Editing a minibinder against a BrnT family toxin

The target was a bacterial BrnT family toxin.

Target sequence: MDFEWDEAKNEANRLKHGIDFADAVAIFQGPVVTWHDMRMSYGELREISIGAMANAVIVTLVHTDRSGRRRIISARRASRRERIVYETAL

Starting binder: SIVIRLTLTEEGTFNVILYDDDDDDDKNKKKIKAKEMSAKQLKKLVKIFEQIIEMYEEEGPGKINPELFEKFKKQYLAAKKEYEKKVKNQ

Predicted starting complex, target first:
Amino acid sequence: MDFEWDEAKNEANRLKHGIDFADAVAIFQGPVVTWHDMRMSYGELREISIGAMANAVIVTLVHTDRSGRRRIISARRASRRERIVYETAL
Amino acid sequence: SIVIRLTLTEEGTFNVILYDDDDDDDKNKKKIKAKEMSAKQLKKLVKIFEQIIEMYEEEGPGKINPELFEKFKKQYLAAKKEYEKKVKNQ
């Protein structure tokens, strides 16, 4: 389970949402709900994962598959609806 | 194809991830078919499907990929049918 990301995007995400991608990928070490994002996109299939970081903050992580590695695109606190999806899975 | 992945923890809870049929080549991950799930597992899965569907219905039809959404709903209906079958036989 290898992760990759653009460091400039990580920095922007950290400034915008207060979450570092390296901390966000820890959600995959515990319970997680993942599905393919069904919003219209322009040729890139993305996945949405909801899980808890080590500090217990519930995070929504957007990622894509790049040759068997997970490329992290964004990470933010889960919305109320997203949190309910996660809590239903527990 | 839309997949929510399902992983069982040592505590007896589920990491809910469903896999696409295209991921059946992943020999390192346990994939649980709906027929193999208990009624409790299926109840959670069905509820998770319903919550995700509801989120996307709120986005409006112009923002949603209809092919992906229809495939996701078909997976939901299959899981729901299996749940109803399990409950009837208990």

Nothing here was measured: every structure and every effect on binding is a prediction.

The first candidate combined Ile2Lys, Leu6Ile, Gln51Val and Ile52Leu. Ile2 and Leu6, in the binder's first strand, had no stable target contacts. In its first helix, Gln51 grazed the target's Arg81, Ile84 and Val85, while Ile52 lay against Trp35 and Val85. The predicted effect was favorable, and this became the working design. Ile6 formed backbone hydrogen bonds with the target's Thr34 and His36, and Val51 packed on Arg81 and Val85. Strand pairing and a more nonpolar helix face probably helped, though no edit was isolated.

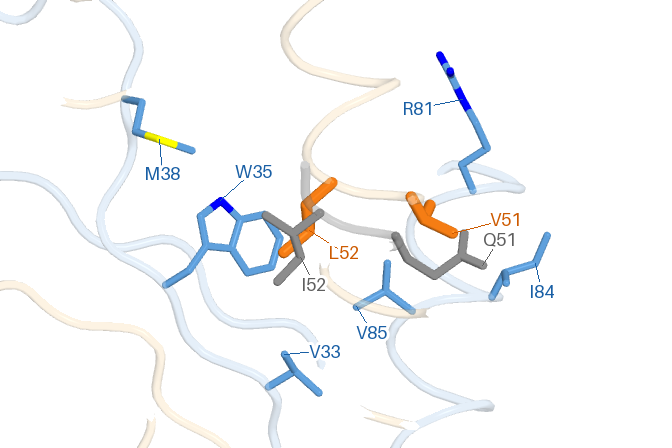
Gln51Val and Ile52Leu near the target's Trp35, Arg81 and Val85, with old side chains gray, new ones orange and target residues blue. Only one of the repeated predictions is pictured each time, with dashes for its possible hydrogen bonds; the discussion ignores those that don't recur across predictions.

Next came Leu52Ile, Glu58Asp, Leu68Lys and Asn89Ala. Leu52 touched the target's Trp35 and Val85, Glu58 formed a salt bridge with Arg81, Leu68 touched Met38, and the binder's Asn89 had no partner. The edits yielded a binder predicted to grip about as firmly as the working design, which was retained. Each replacement preserved its predecessor's contacts, lysine presumably reaching the target's Met38 with its hydrocarbon stem.

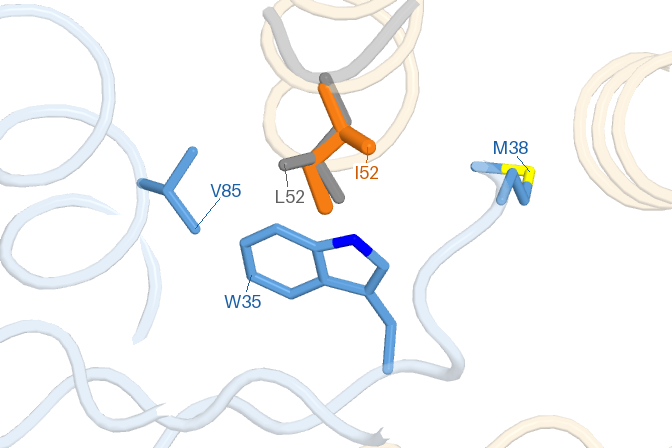
Leu52Ile beside the target's Trp35, Met38 and Val85.

Leu8Thr, Lys47Asn, Val51Asp and Leu52Phe altered binder residues resting on the target's His36, Thr88, Arg81 and Val85, and Trp35 and Val85, respectively. With these applied, binding was expected to weaken sharply, and they were discarded. No reliable complex emerged. Placing a charged aspartate against the target's nonpolar Val85 was one plausible cause.

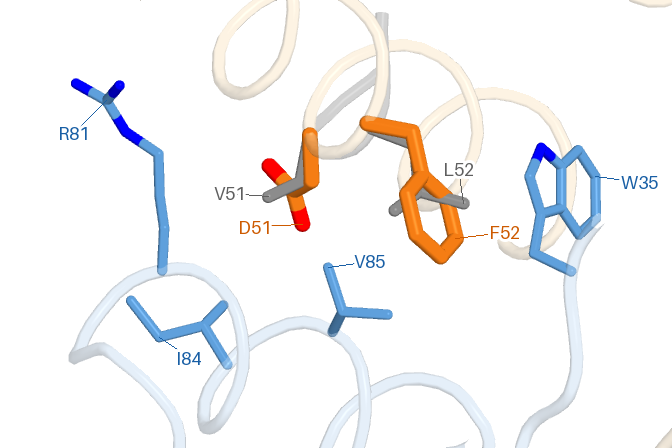
Val51Asp and Leu52Phe near the target's Trp35, Arg81 and Val85.

Another candidate carried Leu52Phe, Glu58Asp, Ile64Val and Lys71Ala. Leu52 contacted the target's Trp35 and Val85, Glu58 paired with Arg81, the loop residue Ile64 touched Met38 and Arg39, and Lys71 had no partner. In the model, binding was enhanced, and all four edits entered the working design. Phe52 and Asp58 kept the old contacts, and Val64 retained the one with Met38. Elsewhere, Lys2 gained backbone pairing with the target's Val32, and Thr7 packed on Trp35 and His36. A better-seated strand might have explained the gain, which no single edit could claim.

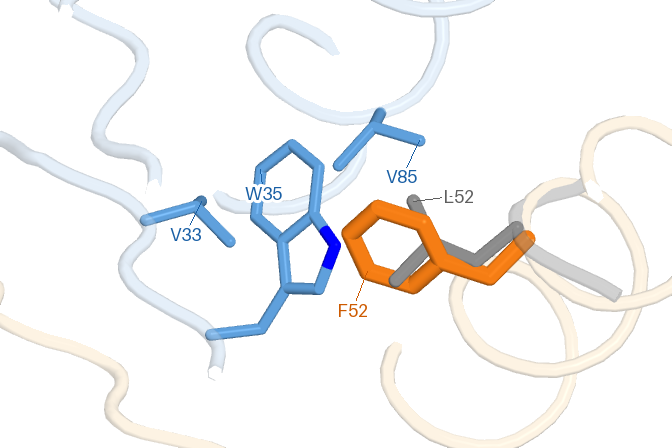
Leu52Phe beside the target's Val33, Trp35 and Val85.

Lys2Leu, Ile4Leu, Phe52Leu and Glu54Gln followed. Lys2 and Ile4 paired with the target's strand, Ile4 also touching Ala89; Phe52 lay on Trp35 and Val85, and Glu54 brushed Arg81. This variant's computed binding was on par with the working design, which stayed. Leu4 now touched the target's Val33, and both strand positions kept their backbone bonds, which need no particular side chain. Leu52 covered the same partners, suggesting that an aromatic ring was dispensable.

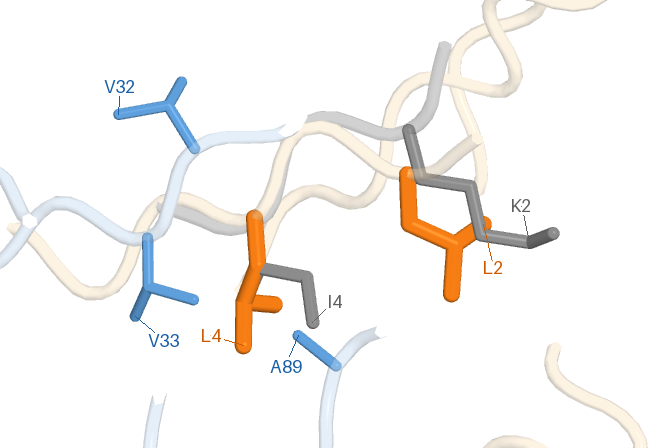
Ile4Leu and Lys2Leu near the target's Val32, Val33 and Ala89.

Arg5Glu, Glu54Gln, Met55Arg and Tyr56Trp were tried together. Arg5 formed a salt bridge with the target's Glu47, Glu54 grazed Arg81, and Met55 packed on Arg81 and Glu82. Tyr56 hydrogen-bonded to the target's Trp35, Asp37 and Met38 backbone. Here predicted binding fell steeply, with no credible docking, and the candidate was dropped. Glu5 would have faced a like charge, and tryptophan lacks the hydroxyl that probably anchored Tyr56.

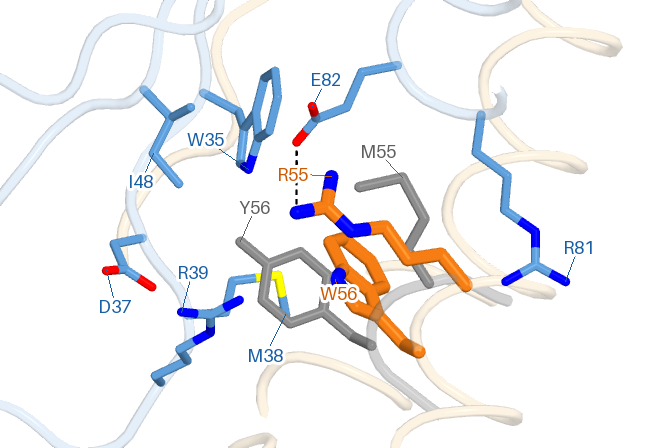
Tyr56Trp and Met55Arg near the target's Trp35, Asp37, Arg81 and Glu82.

The next edits were Thr7Tyr, Ile48His, Val51Tyr and Tyr56His. Thr7 touched the target's Trp35 and His36, Ile48 and Val51 covered its helix around Val85, and Tyr56 bonded to Trp35, Asp37 and Met38. The predicted effect was strongly unfavorable, and none was kept. The binder found no dependable position. Rings at 48 and 51 may have crowded the helix contact, while histidine could not match tyrosine's reach.

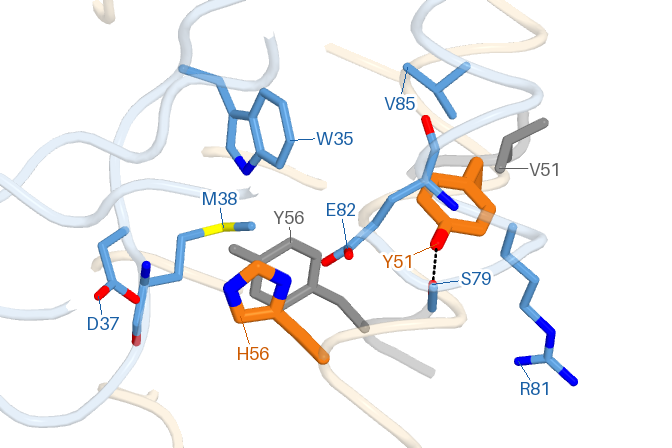
Tyr56His and Val51Tyr near the target's Trp35, Asp37, Arg81 and Val85.

Lys2Arg, Leu8Phe, Gly62Leu and Lys63Arg changed the binder's strand and loop. Lys2 paired with the target's Val32, Leu8 touched His36 and Leu45, Gly62 grazed Met40, and Lys63 bonded to the Met40 backbone. The resulting binder was predicted to grip less firmly and was set aside. Arg63 kept its bond, but Arg2 lost its pairing and Phe8 only skimmed the target's His36, suggesting that the strand had loosened at both ends.

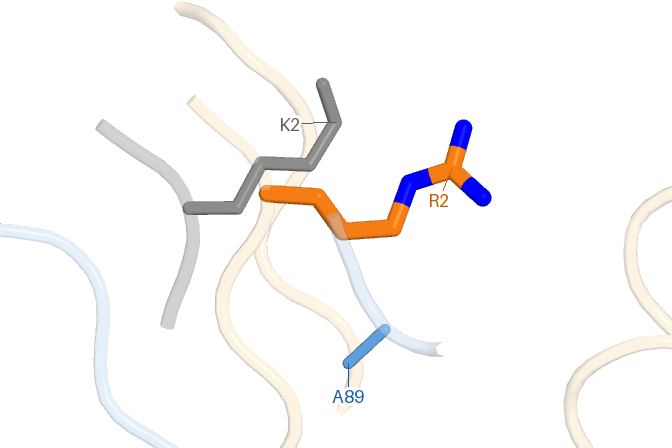
Lys2Arg near the target's Ala89.

Val3Gln, Leu8Glu, Ile48Thr and Asn65Tyr came next. Val3 rested on the target's Val32, Leu8 on His36 and Leu45, and Ile48 on Val85, Thr88 and Ala89; Asn65 bonded to the Met38 backbone and touched Met40. Once these were applied, binding was expected to weaken greatly, so the working design stood. No convincing complex formed, perhaps because polar groups had replaced several nonpolar contacts at once.

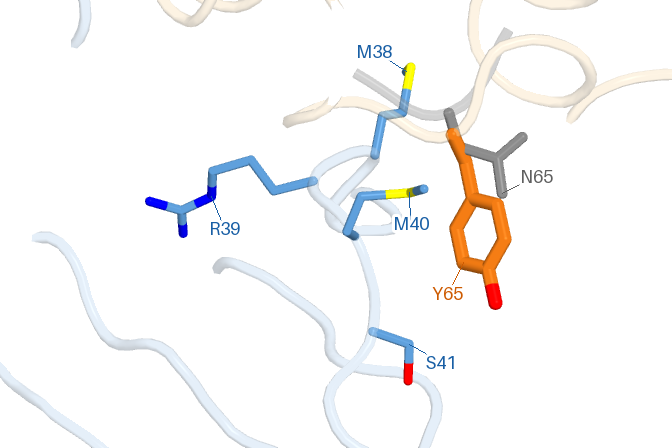
Asn65Tyr beside the target's Met38, Arg39 and Met40.

A further candidate contained Ser1Thr, Ile4Asp, Asp21Tyr and Lys63Arg. Ser1 touched the target's Gly30 and Pro31, Ile4 paired with Val32 and Thr34, Asp21 had no partner, and Lys63 bonded to Met40. As modeled, the edits impaired binding and were rejected. Tyr21 reached the target's Phe28, but Thr1 lost contact and the backbone bonds of binder positions 2 and 4 disappeared. Aspartate, a poor strand former, likely disrupted pairing where isoleucine and leucine had supported it.

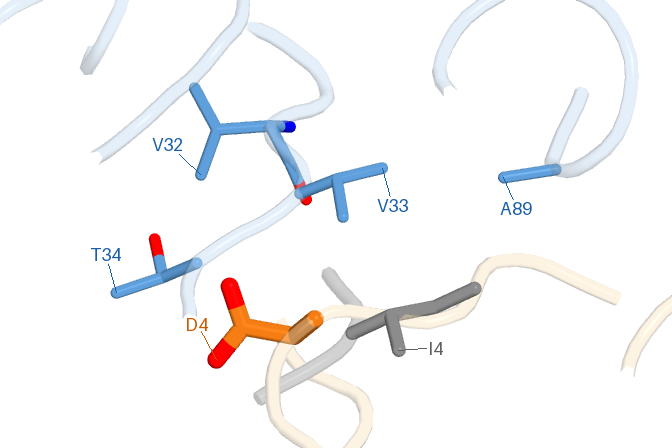
Ile4Asp near the target's Val32, Val33, Thr34 and Ala89.

Ser1Thr returned with Lys2Met, Arg5His and Lys44His. Ser1 and Lys2 met the target at Gly30 to Val32, Arg5 paired with Glu47, and Lys44 touched Thr88 and bonded to the Leu90 backbone. This variant's predicted binding was weaker than that of the working design, which remained. His5 made a hydrogen bond to the target's Glu47 in place of the salt bridge, His44 bonded to Thr88 instead, and Met2 lost its pairing. Losing the charge pair may have contributed.

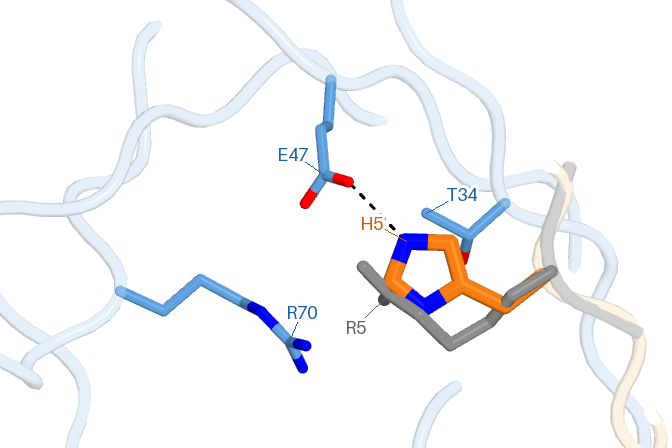
Arg5His near the target's Thr34, Glu47 and Arg70.

Thr7Ser, Phe52Ile, Asn65Asp and Leu68Ile were then combined. Thr7 touched the target's Trp35 and His36, Phe52 touched Trp35 and Val85, and Asn65 and Leu68 met Met38. Here computed binding held roughly steady, and the working design was unchanged. Ser7 lost its contacts and Ile52 kept only Trp35, but the binder's Ile6 and Met55 now packed on that tryptophan, possibly compensating. Asp65 and Ile68 preserved the hold on the target's Met38.

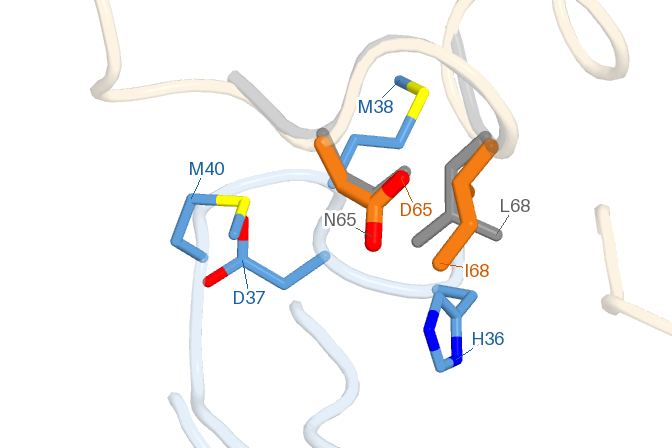
Asn65Asp and Leu68Ile near the target's Met38 and Met40.

Lys44Asn, Ile48Glu, Tyr56Trp and Lys63Trp formed another candidate. Lys44 and Ile48 lay against the target's helix around Thr88, Tyr56 bonded to Trp35, Asp37 and Met38, and Lys63 bonded to Met40. The computed effect was highly unfavorable, and the edits were abandoned. No trustworthy arrangement was found. A charge facing the target's Val85 and Ala89, and the loss of the tyrosine hydroxyl, were both plausible causes.

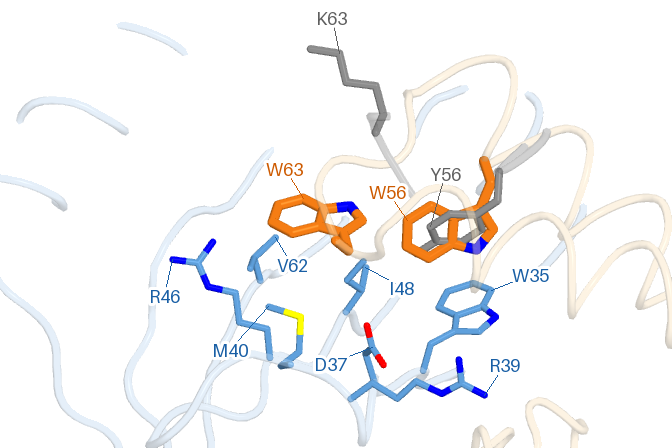
Tyr56Trp and Lys63Trp near the target's Trp35, Asp37, Arg39 and Met40.

Next were Arg5Val, Ile48Tyr, Phe52His and Leu68Phe. Arg5 paired with the target's Glu47, Ile48 touched Val85, Thr88 and Ala89, Phe52 touched Trp35 and Val85, and Leu68 touched Met38. They yielded a binder predicted to grip far less firmly, which was not pursued. Val5 lost contact, and Tyr48 retained only the target's Val85. His52 kept its partners and Phe68 added Leu45, but this apparently could not offset the missing salt bridge and poorer helix fit.

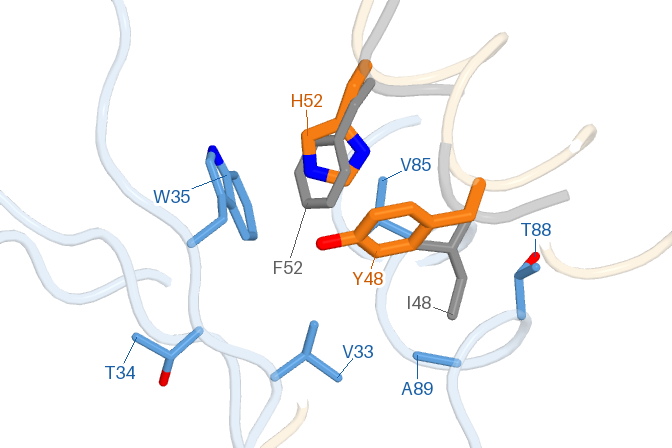
Ile48Tyr and Phe52His near the target's Trp35, Val85, Thr88 and Ala89.

Val3Gly, Thr7Ser, Asp25Gln and Phe52Leu followed. Val3 lay on the target's Val32, Thr7 on Trp35 and His36, and Phe52 on Trp35 and Val85, while Asp25 had no partner. With these applied, binding was expected to persist about unchanged, so the working design stayed. Gly3 and Ser7 made only glancing contacts, suggesting that packing there was expendable. Leu52 kept its partners, and Glu59 gained a salt bridge with the target's Arg39.

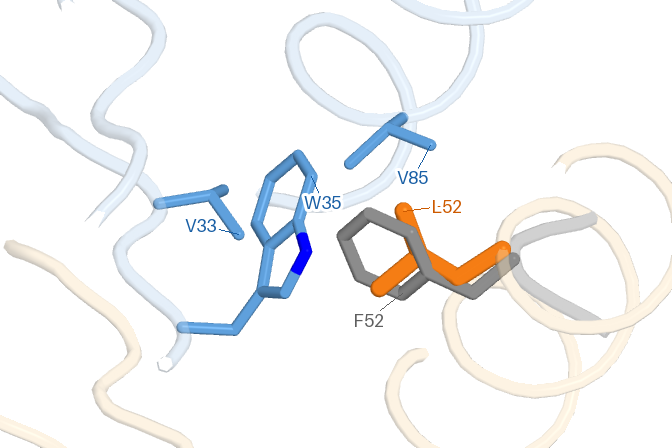
Phe52Leu beside the target's Val33, Trp35 and Val85.

Another candidate carried Val3Ala, Ile6Lys, Thr7Ala and Lys63Pro. Val3 and Thr7 packed along the target's strand, Ile6 paired with Thr34 and His36, and Lys63 bonded to Met40. In the model, binding was impaired, and the edits were dropped. The binder shifted and all three edited strand positions lost contact, although Pro63 kept its bond. Since smaller residues had been tolerated at 3 and 7, Lys6 was the likeliest cause.

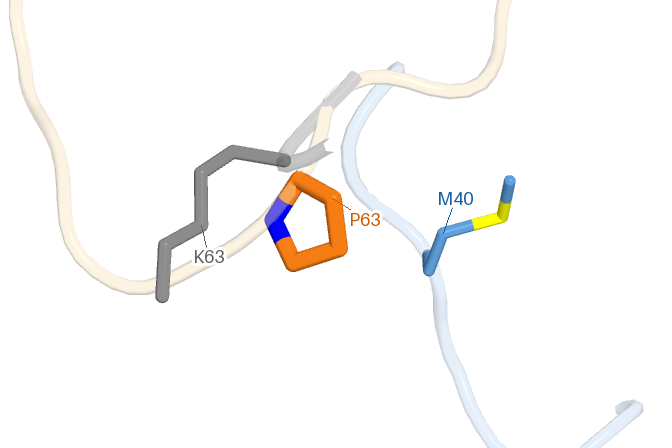
Lys63Pro beside the target's Met40.

Ile6Asp, Phe52Lys, Glu59Asn and Asn65Ser were assessed together. Ile6 paired with the target's Thr34 and His36, Phe52 touched Trp35 and Val85, Glu59 touched Arg39, and Asn65 met Met38 and Met40. This variant's predicted binding was weaker than that of the working design, which was kept. Asp6 lost the backbone bonds, again suggesting that charge suited this position poorly. Lys52 still touched its partners, but placed a charge in nonpolar surroundings.

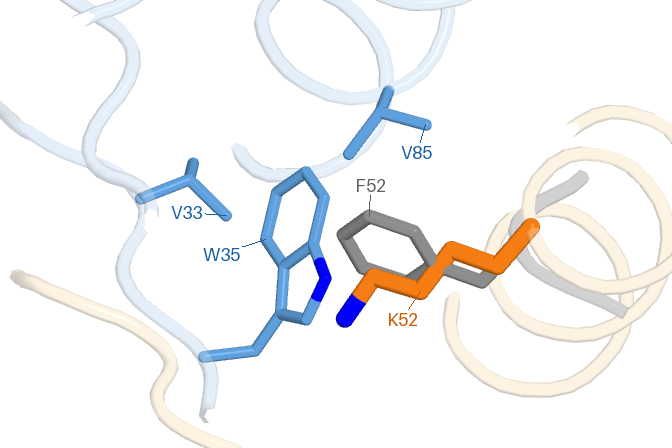
Phe52Lys beside the target's Val33, Trp35 and Val85.

Glu54Ser, Lys63Arg, Val64Gln and Phe72His made up the next candidate. Glu54 brushed the target's Arg81, Lys63 bonded to Met40, and Val64 and Phe72 packed on Met38. Here computed binding dropped greatly, and the edits were rejected. Ser54 gained hydrogen bonding to the target's Arg81, and His72 still touched Met38, but Gln64 only grazed it. A more polar pocket around that methionine was a likely cost.

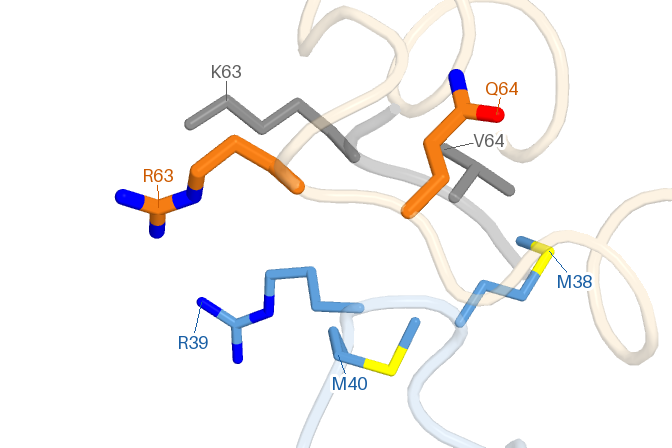
Lys63Arg and Val64Gln near the target's Met38, Arg39 and Met40.

The best design was the fourth candidate, predicted to bind better than the start and with a confidently modeled interface. It differed from the starting binder by Ile2Lys, Leu6Ile, Gln51Val, Ile52Phe, Glu58Asp, Ile64Val and Lys71Ala.

Final sequence: SKVIRITLTEEGTFNVILYDDDDDDDKNKKKIKAKEMSAKQLKKLVKIFEVFIEMYEDEGPGKVNPELFEAFKKQYLAAKKEYEKKVKNQ

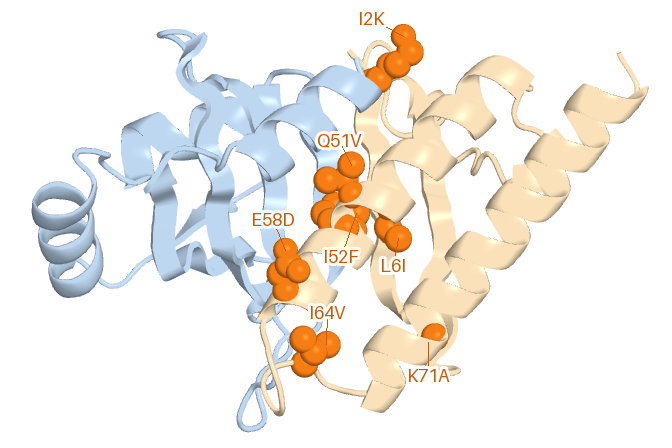
The final complex, with the target pale blue, the binder pale orange and side chains that differ from the start as orange spheres.

The predictions favored a binder strand paired with the target's Val32 to His36, with aliphatic residues at binder positions 4 and 6 and Arg5 facing the target's Glu47. On the binder's helix, they favored Ile48 and Val51 against the target's Val85, and leucine, isoleucine or phenylalanine at 52 against Trp35. Tyr56 supplied hydrogen bonds around the target's Asp37, and an acid at 58 paired with Arg81. Binder positions 63 and 65 held the target's loop through backbone bonds, while nonpolar residues at 64, 69 and 72 surrounded its Met38.

Because edits came in groups, individual penalties remained inferences. Still, the predictions argued against charges at binder positions 4, 6, 48, 51 and 52, rings at 48 and 51, polar residues at 64 and 72, and any of the replacements tried for Arg5, Leu8 or Tyr56.